# An antibody Fv against a plant knottin

The binder covers a helix, the loop leading into it and the edge of a neighbouring strand on its target, a knottin scorpion toxin-like domain-containing protein from Caryophyllales. All structures and outcomes here are predictions, with no experimental affinity data behind them.

Target sequence: MKHQVKPFAAIFIMLLLTLASEARMCKRPSQKFRGLCTRDTNCVSVCATEGYANGDCHGLRRRCICSKPCP

Starting binder: VH: EVKLHQSGAELVNPGASVKISCKAPGYTFTYNNTEWVKQRPGHGLEWIGEINTDKGKTNYNEKFKDKATFTADTSSNTAYMQLSSLTSDDSAVYYCAKLANLYWGQGTTVTVSS VL: DIELTQSPSSMYASLGERVTITCKASQDISGNVNWFQQKPGKSPKTLIYHADLLKDGVPSRFSGSGSGQDYSLIISSLEFEDMGIYYCLQLYSRPLTFGGGTKLELK

Predicted complex (target, then binder):
């Protein structure tokens, strides 16, 4: 099998690497959210003030986890 | 400040249906639920339910599950609420909101003739 | 359903006065409270989210506080433009529920 990739295979591999890169999410617990995270609504609002595009309630501890696409 | 834009006022006959639209500009990063709220004079505010515009998941207040139906069109950034089998109790101002984004629509007045 | 009880239901206040509006939840809601204002014939305007965070563009005379079941909206020095109805909203659990409102009028 060739690993000197043909032009189309190289393009396809580059597309897969691009999609994988764009699929990466940078996540961390909110630093400002207090209390139990039971619904995403306030979590999203608080995460926005921390520079994150989204927020989700996560885990049995119900933590607010902020997320954004990685740079 | 970006606001949600709702369709205009409706005057309708009992038993009819109406469909209210709610257009959200620029919702690429802070998608999530569009909330629907009913306000009647003297009755305060009631949450009708929500739709996640990206996934289509709906959650209805039990009081409204046989009254309201939510849909969305992601290509136009528009959420819809259809109200069916209208009665005078359905006469109200209806708001959409993106509560996570801290935005409210301007409201849509529905008047069911008697 | 979580019941939110606002107090007072209405009040008169003078320009420059400190105004406090309270919202008591029927259970612990862990700070999952928003406050908004509605003027006659206008759409709601969010002031405070998650109990005590001020929305960008809202004047700093507005603040929120509280925990557990007890929450407050505070206007440190009342201005003429602050007339209207104030509501709390819990975002802890479905169905989302609203307080009954507090009508604030100029004395």
């Amino acid at each position: 099998m060739k690993h000197q990739v043909k032009p189309f295979a190289a393009i396809f591999i580059m597309l897969l690497l691009t999609l994988a890169s764009e699929a990466r999410m940078c996540k961390r617990p909110s630093q400002k959210f207090r209390g139990l995270c039971t619904r995403d609504t306030n979590c999203v609002s608080v995460c926005a003030t921390e520079g994150y595009a989204n927020g989700d309630c996560h885990g049995l501890r119900r933590r607010c986890i902020c997320s954004k696409p990685c740079p | 400040e970006v606001k949600l834009h709702q369709s205009g006022a409706e005057l309708v006959n009992p038993g009819a249906s109406v469909k209210i639209s709610c257009k959200a500009p620029g919702y690429t990063f802070t998608y999530n639920n569009t909330e629907w709220v009913k306000q009647r004079p003297g009755h305060g505010l009631e949450w009708i339910g929500e739709i996640n515009t990206d996934k289509g998941k709906t959650n209805y207040n039990e009081k409204f599950k046989d009254k309201a139906t939510f849909t969305a069109d992601t290509s136009s950034n528009t959420a819809y609420m259809q109200l069916s089998s209208l009665t005078s109790d359905d006469s109200a101002v209806y708001y959409c909101a993106k509560l996570a984004n801290l935005y409210w629509g301007q409201g849509t007045t529905v008047t069911v003739s008697s | 359903d979580i019941e939110l009880t606002q107090s007072p239901s209405s009040m008169y206040a003078s320009l420059g006065e400190r105004v406090t509006i309270t919202c008591k939840a029927s259970q612990d809601i862990s700070g999952n409270v928003n406050w908004f204002q509605q003027k006659p014939g206008k759409s709601p305007k969010t002031l405070i989210y998650h109990a005590d965070l001020l929305k960008d563009g809202v004047p700093s005379r507005f603040s929120g506080s509280g925990s557990g079941q007890d929450y407050s909206l505070i206007i440190s020095s009342l201005e003429f433009e602050d007339m209207g109805i104030y509501y709390c909203l819990q975002l802890y659990s479905r169905p989302l529920t609203f307080g009954g409102g507090t009508k604030l009028e100029l004395k």

Binder residues carry H: or L: for the heavy or light chain, numbered sequentially rather than by an antibody scheme. Target residues have no prefix. Each variant is compared with the parent sequence, the best design so far.

## The light chain along the target loop

Problem: L:Leu96, in CDR-L3, rests against Arg39. What does L:L96Y do?

Solution: Predicted affinity rises, and the swap is carried forward. Tyrosine keeps the Arg39 contact and hydrogen-bonds to Thr41, which leucine cannot do and which may explain the gain. L:Tyr49 also gains a bond to Thr49, while L:Arg94 loses its packing against Arg39.

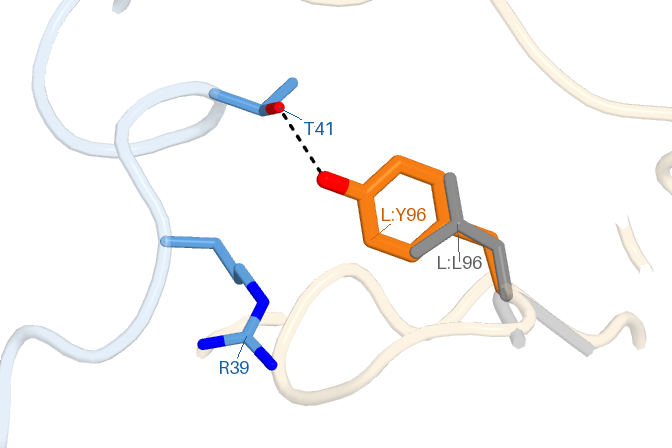
L:L96Y near Arg39 and Thr41, with the old side chain gray, the new one orange and target residues blue. These views use one predicted model apiece and draw its polar contacts as dashes; the discussion ignores those that don't recur across predictions.

Problem: L:Ser30, in CDR-L1, lies against Gly35 and Leu36. How does L:S30R fare?

Solution: It ranks lower. Arginine only grazes Leu36 and Thr38, and L:Asn32 loses its hydrogen bond to the Leu36 backbone. The long side chain probably disturbs the fit between the loops.

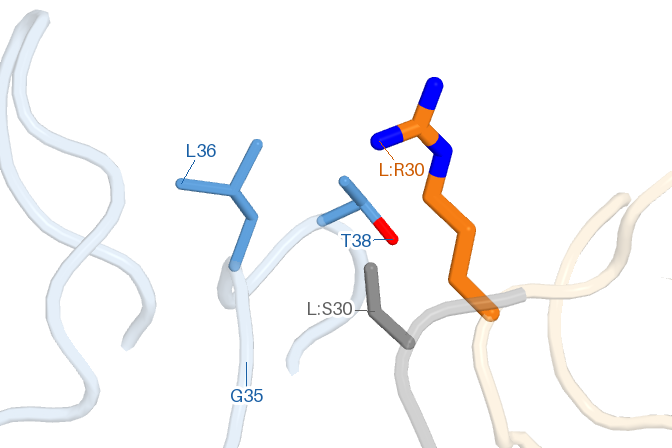
L:S30R near Gly35, Leu36 and Thr38.

Problem: What if the same serine, beside Gly35 and Leu36, undergoes L:S30P?

Solution: Computed binding goes down. Proline meets Thr38 and its neighbours find new contacts, but the bonds from L:Asn32 to Leu36 and L:Asn34 to Asn42 disappear. The rigid ring may reshape CDR-L1.

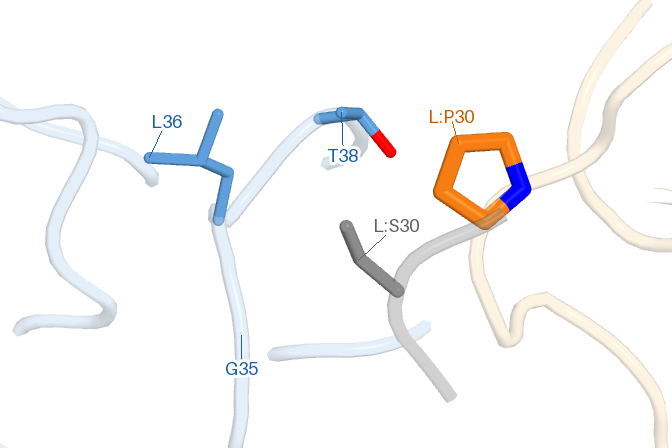
L:S30P near Gly35, Leu36 and Thr38.

Problem: L:Tyr92, in CDR-L3, leans on Thr38 and bonds to it through the backbone. What follows from L:Y92F?

Solution: Predicted affinity is about the same, and the parent sequence stays. Both contacts survive, suggesting that the hydroxyl contributes little.

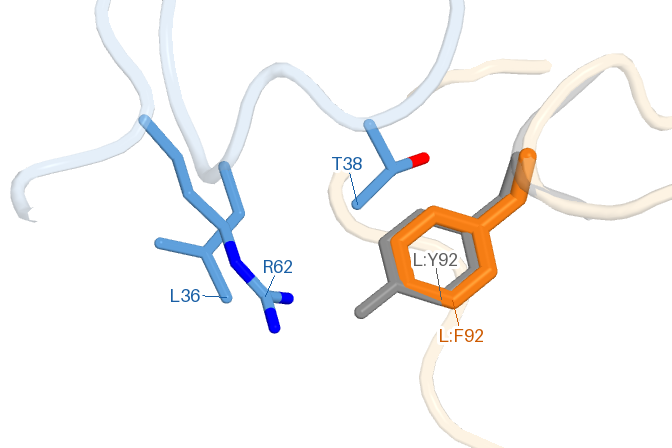
L:Y92F near Leu36, Thr38 and Arg62.

## The helix and its flanks

Problem: H:Tyr31, in CDR-H1, covers Asp40 and Val44 on the helix and Asn54 on the strand. How does H:Y31T compare?

Solution: Predicted affinity falls sharply. Threonine finds no stable contact, and H:Thr30 loses its packing against Ala53 and Asn54. A short side chain apparently cannot span helix and strand.

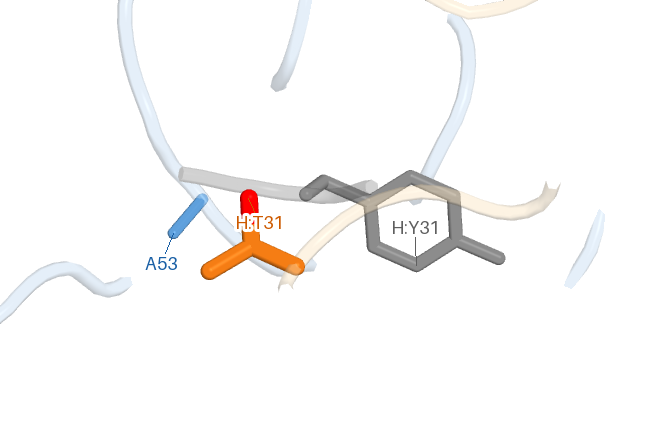
H:Y31T near Ala53, with the old binder laid onto the new pose.

Problem: L:Asn34, in CDR-L1, hydrogen-bonds to Asn42 on the helix. What does L:N34D do?

Solution: The variant ranks far lower. No reliable pose emerges, so contacts cannot explain the result. Trading an amide donor for a negative charge may be costly here.

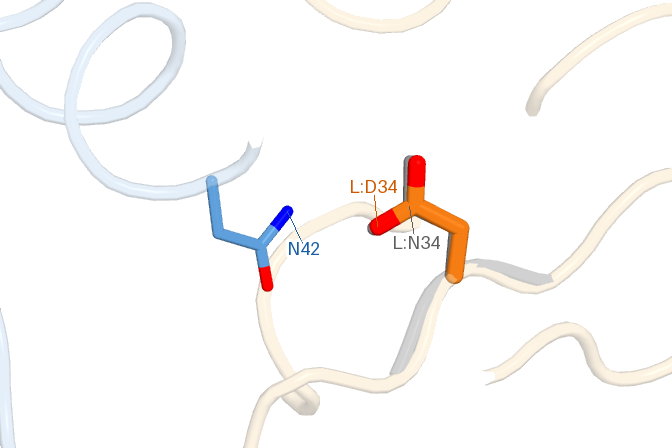
L:N34D near Asn42, with the variant laid onto the earlier pose.

Problem: L:Asn32, also in CDR-L1, bonds to the Leu36 backbone. What happens with L:N32D?

Solution: Computed binding goes down steeply, and the binder's placement is uncertain. One possibility is that the target backbone needs a hydrogen-bond donor, which the aspartate side chain lacks.

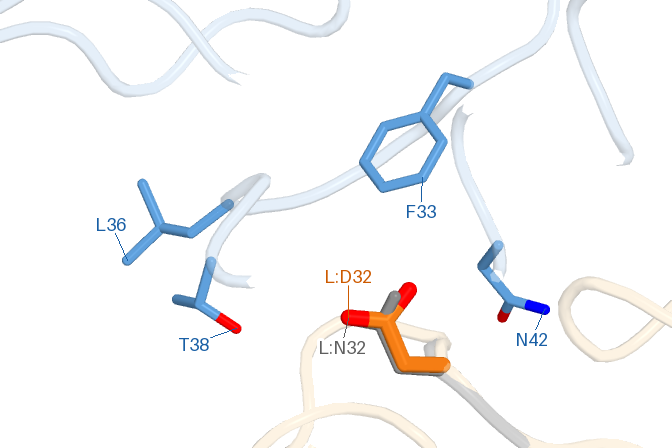
L:N32D laid onto the earlier pose, near Phe33, Leu36, Thr38 and Asn42.

Problem: How does L:N32K fare in place of that same partner of Leu36?

Solution: It is expected to reduce affinity greatly, again with no trustworthy pose to interpret. Since both charges fare badly, the site probably favors a compact, neutral amide.

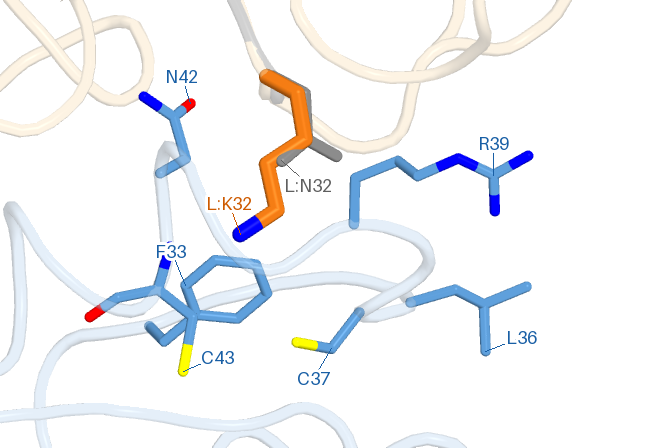
L:N32K laid onto the earlier pose, near Phe33, Leu36, Arg39 and Asn42.

Problem: H:Y31S replaces the ring over Asp40, Val44 and Asn54 with serine. What is the result?

Solution: Predicted affinity decreases greatly. Serine only brushes Asn54, and H:Thr30 again loses its strand contacts. As with threonine, a hydroxyl seems no substitute for the ring's reach.

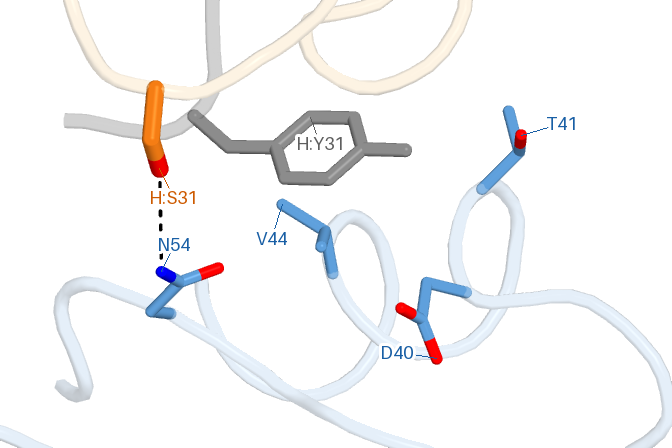
H:Y31S near Asp40, Thr41, Val44 and Asn54.

## The loop and strand edges

Problem: L:Gly31, in CDR-L1, makes only faint contact with Asn42. What does L:G31Y do?

Solution: Computed binding goes up, and this variant becomes the parent sequence. The ring lies against Arg34 and Gly35, and the added surface probably outweighs the packing lost between L:Ser30 and Leu36.

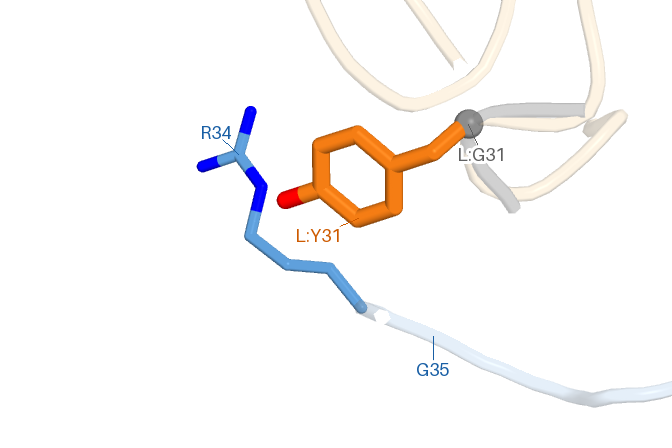
L:G31Y near Arg34 and Gly35.

Problem: H:Thr30, in CDR-H1, sits against Ala53 and Asn54. How does H:T30S compare?

Solution: It ranks lower. Serine still touches Ala53 and adds a bond to its backbone, but gives up Asn54. Packing by threonine's methyl group may be worth more than that bond.

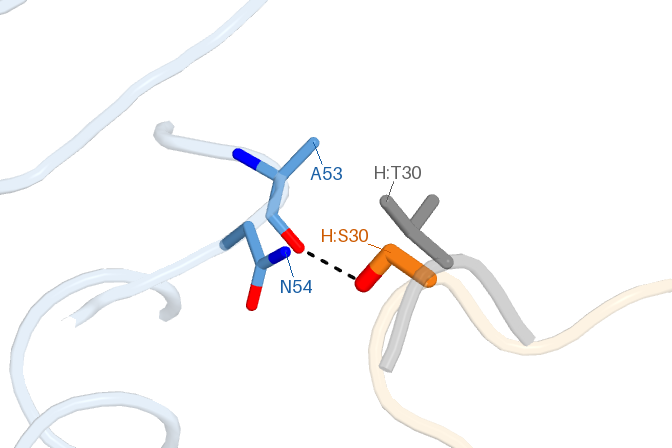
H:T30S near Ala53 and Asn54.

Problem: L:Tyr92 still has its packing and backbone bond with Thr38. What does L:Y92F do now that L:Tyr31 is present?

Solution: Computed binding is essentially unchanged, and tyrosine stays. Phenylalanine makes the same contacts, so the hydroxyl again looks dispensable.

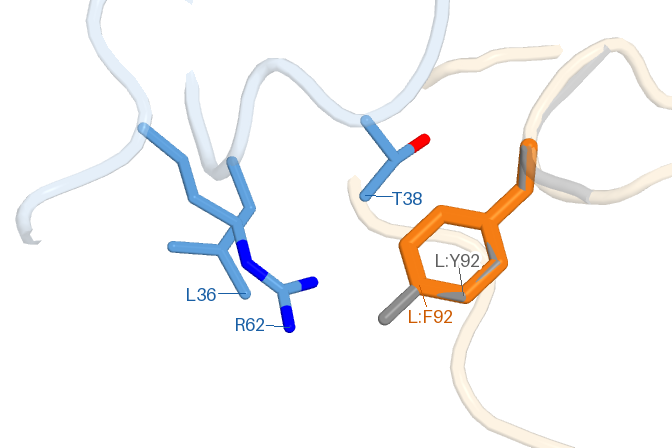
L:Y92F near Leu36, Thr38 and Arg62.

Problem: In the current parent sequence, L:Arg94 of CDR-L3 lies against Arg39. What follows from L:R94N?

Solution: Predicted affinity increases, and the swap is kept. Asparagine hardly reaches Arg39, so the gain probably comes from removing repulsion between two positive charges.

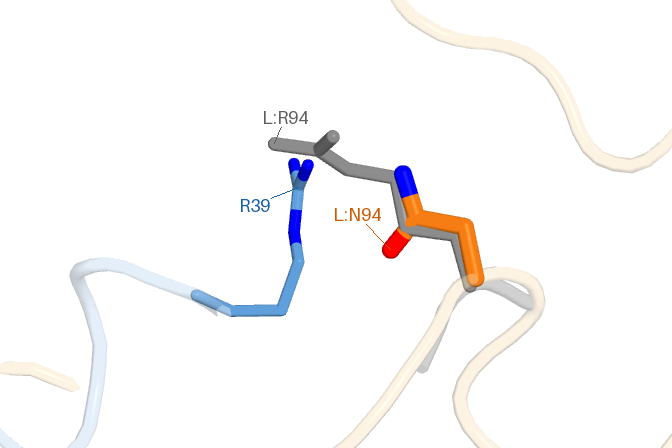
L:R94N near Arg39.

Problem: L:Asp52, in CDR-L2, forms a salt bridge with Arg34. How does L:D52E fare?

Solution: It ranks about level and is not kept. The bridge persists, and a new bond from L:Tyr31 to Arg34 brings no clear benefit. Either acid seems able to reach the flexible arginine.

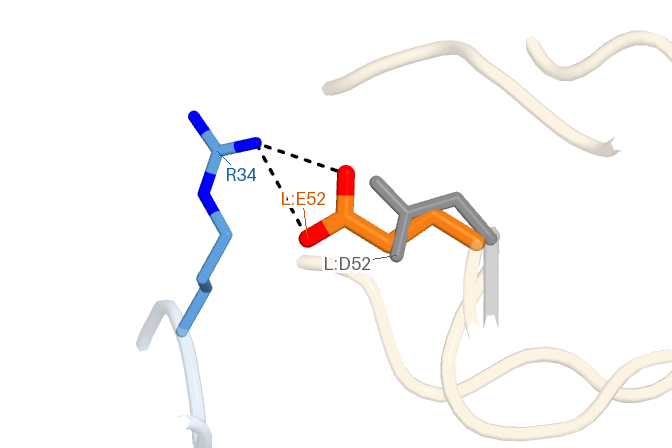
L:D52E near Arg34.

## The light chain across helix and loop

Problem: L:Tyr96 hydrogen-bonds to Thr41. What happens with L:Y96Q?

Solution: Predicted affinity falls steeply. Glutamine loses that bond and only skims Arg39. H:Ala100 lets go of Val44 and Ser45, and L:Asn34 loses its bond to Asn42. Other residues pick up Ser45 and Asn42, suggesting that the helix settles less favorably without a bulky, largely nonpolar side chain here.

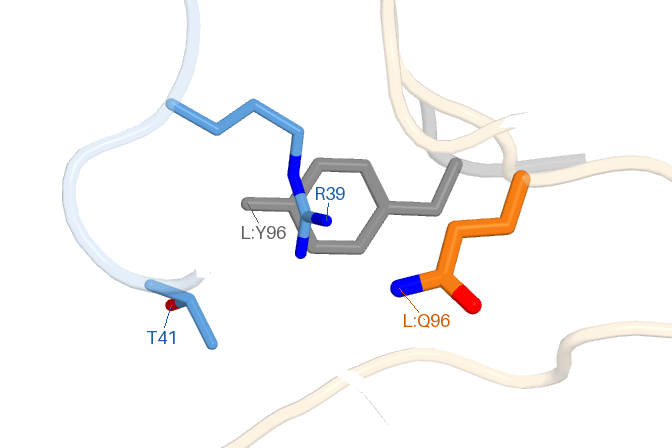
L:Y96Q near Arg39 and Thr41.

Problem: The framework residue L:Tyr49 covers Ser45 and Val46 and bonds to Thr49. What does L:Y49N do?

Solution: The swap is expected to reduce affinity. Asparagine bonds to Ser45, but the ring's contacts vanish, as do the bonds from H:Ala100 to Ser45 and L:Asn34 to Asn42. The ring probably helps seat the helix.

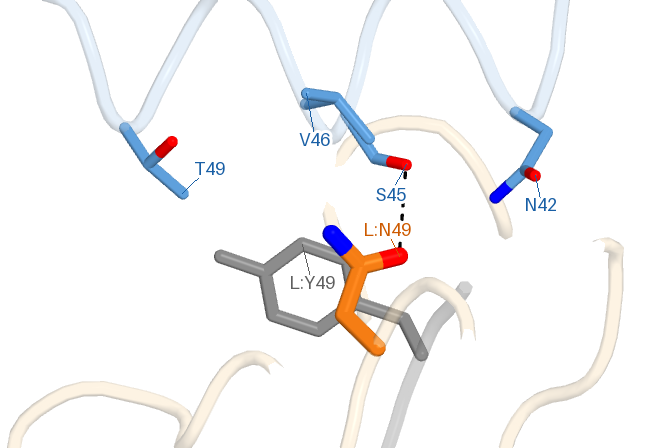
L:Y49N near Asn42, Ser45, Val46 and Thr49.

Problem: L:Y92W enlarges the ring beside Thr38, where tyrosine provides packing and a backbone bond. How does it compare?

Solution: The variant ranks lower. Tryptophan keeps both interactions and also reaches Leu36, so the contacts do not explain the loss.

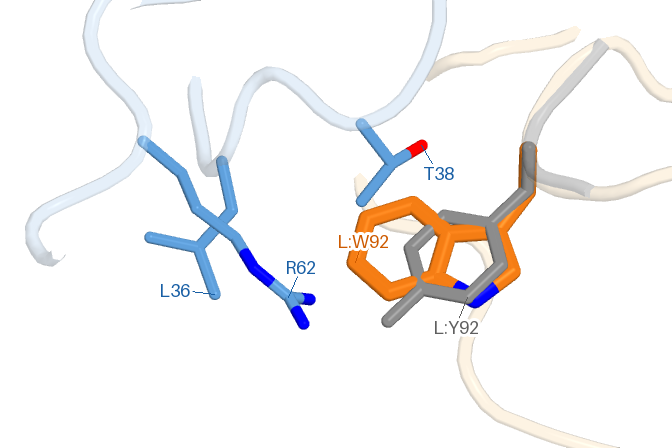
L:Y92W near Leu36, Thr38 and Arg62.

Problem: L:Ser30 now hydrogen-bonds to the Leu36 backbone. What follows from L:S30D?

Solution: Computed binding goes down sharply. Aspartate keeps that bond and touches Gly35, but L:Asn32 loses its own bond to Leu36, as it does with arginine and proline here. That shared loss is a likely cause, perhaps compounded by the negative charge.

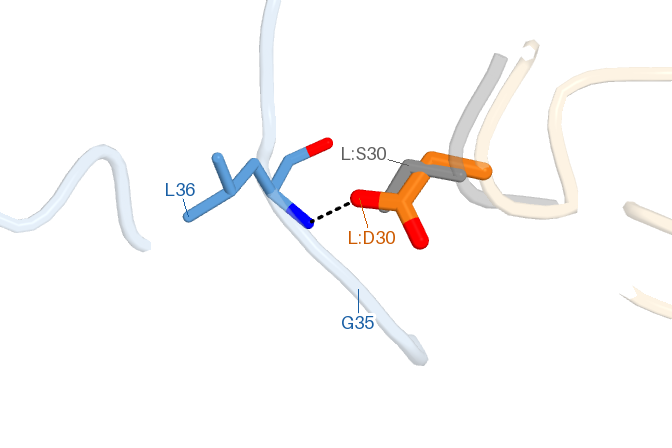
L:S30D near Gly35 and Leu36.

## The whole interface

The best design carries L:L96Y/L:G31Y/L:R94N. It ranks far higher than the start, and its interface is predicted with confidence.

Final binder: VH: EVKLHQSGAELVNPGASVKISCKAPGYTFTYNNTEWVKQRPGHGLEWIGEINTDKGKTNYNEKFKDKATFTADTSSNTAYMQLSSLTSDDSAVYYCAKLANLYWGQGTTVTVSS VL: DIELTQSPSSMYASLGERVTITCKASQDISYNVNWFQQKPGKSPKTLIYHADLLKDGVPSRFSGSGSGQDYSLIISSLEFEDMGIYYCLQLYSNPYTFGGGTKLELK

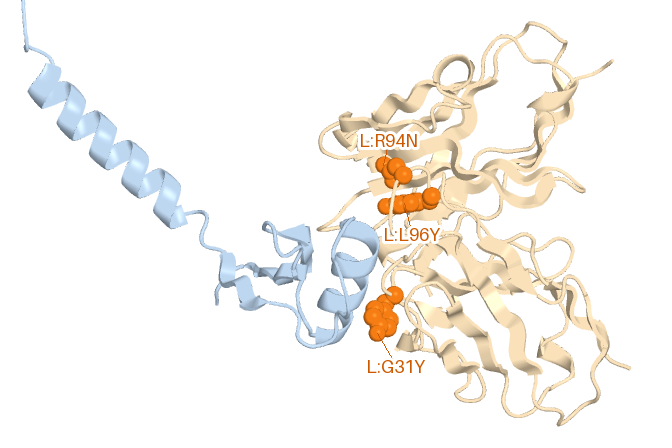
The final complex, with the target pale blue, the binder pale orange and side chains that differ from the start as orange spheres.

On the helix, the predictions favor tyrosines: L:Tyr96 bonding to Thr41, L:Tyr49 over Ser45 and Val46, and H:Tyr31 spanning Asp40, Val44 and the strand's Asn54. Smaller polar replacements rank lower at all three. Beside them, L:Asn34 and L:His50 bond to Asn42, H:Ala100 fits against Thr41 and Val44, and H:Thr30 is preferred to serine on the strand.

Along the target loop, they favor the small, neutral L:Ser30 and L:Asn32 at the Leu36 backbone, and the ring of L:Tyr31 against Arg34 and Gly35. Either acid at L:52 can pair with Arg34, and tyrosine or phenylalanine at L:92 suits Thr38.

The predictions argue against arginine at L:94 facing Arg39, tryptophan at L:92, aspartate at L:34, a charge at L:30 or L:32, and proline at L:30. They tend to reward added contact when the existing hydrogen bonds to Leu36 and Asn42 stay intact.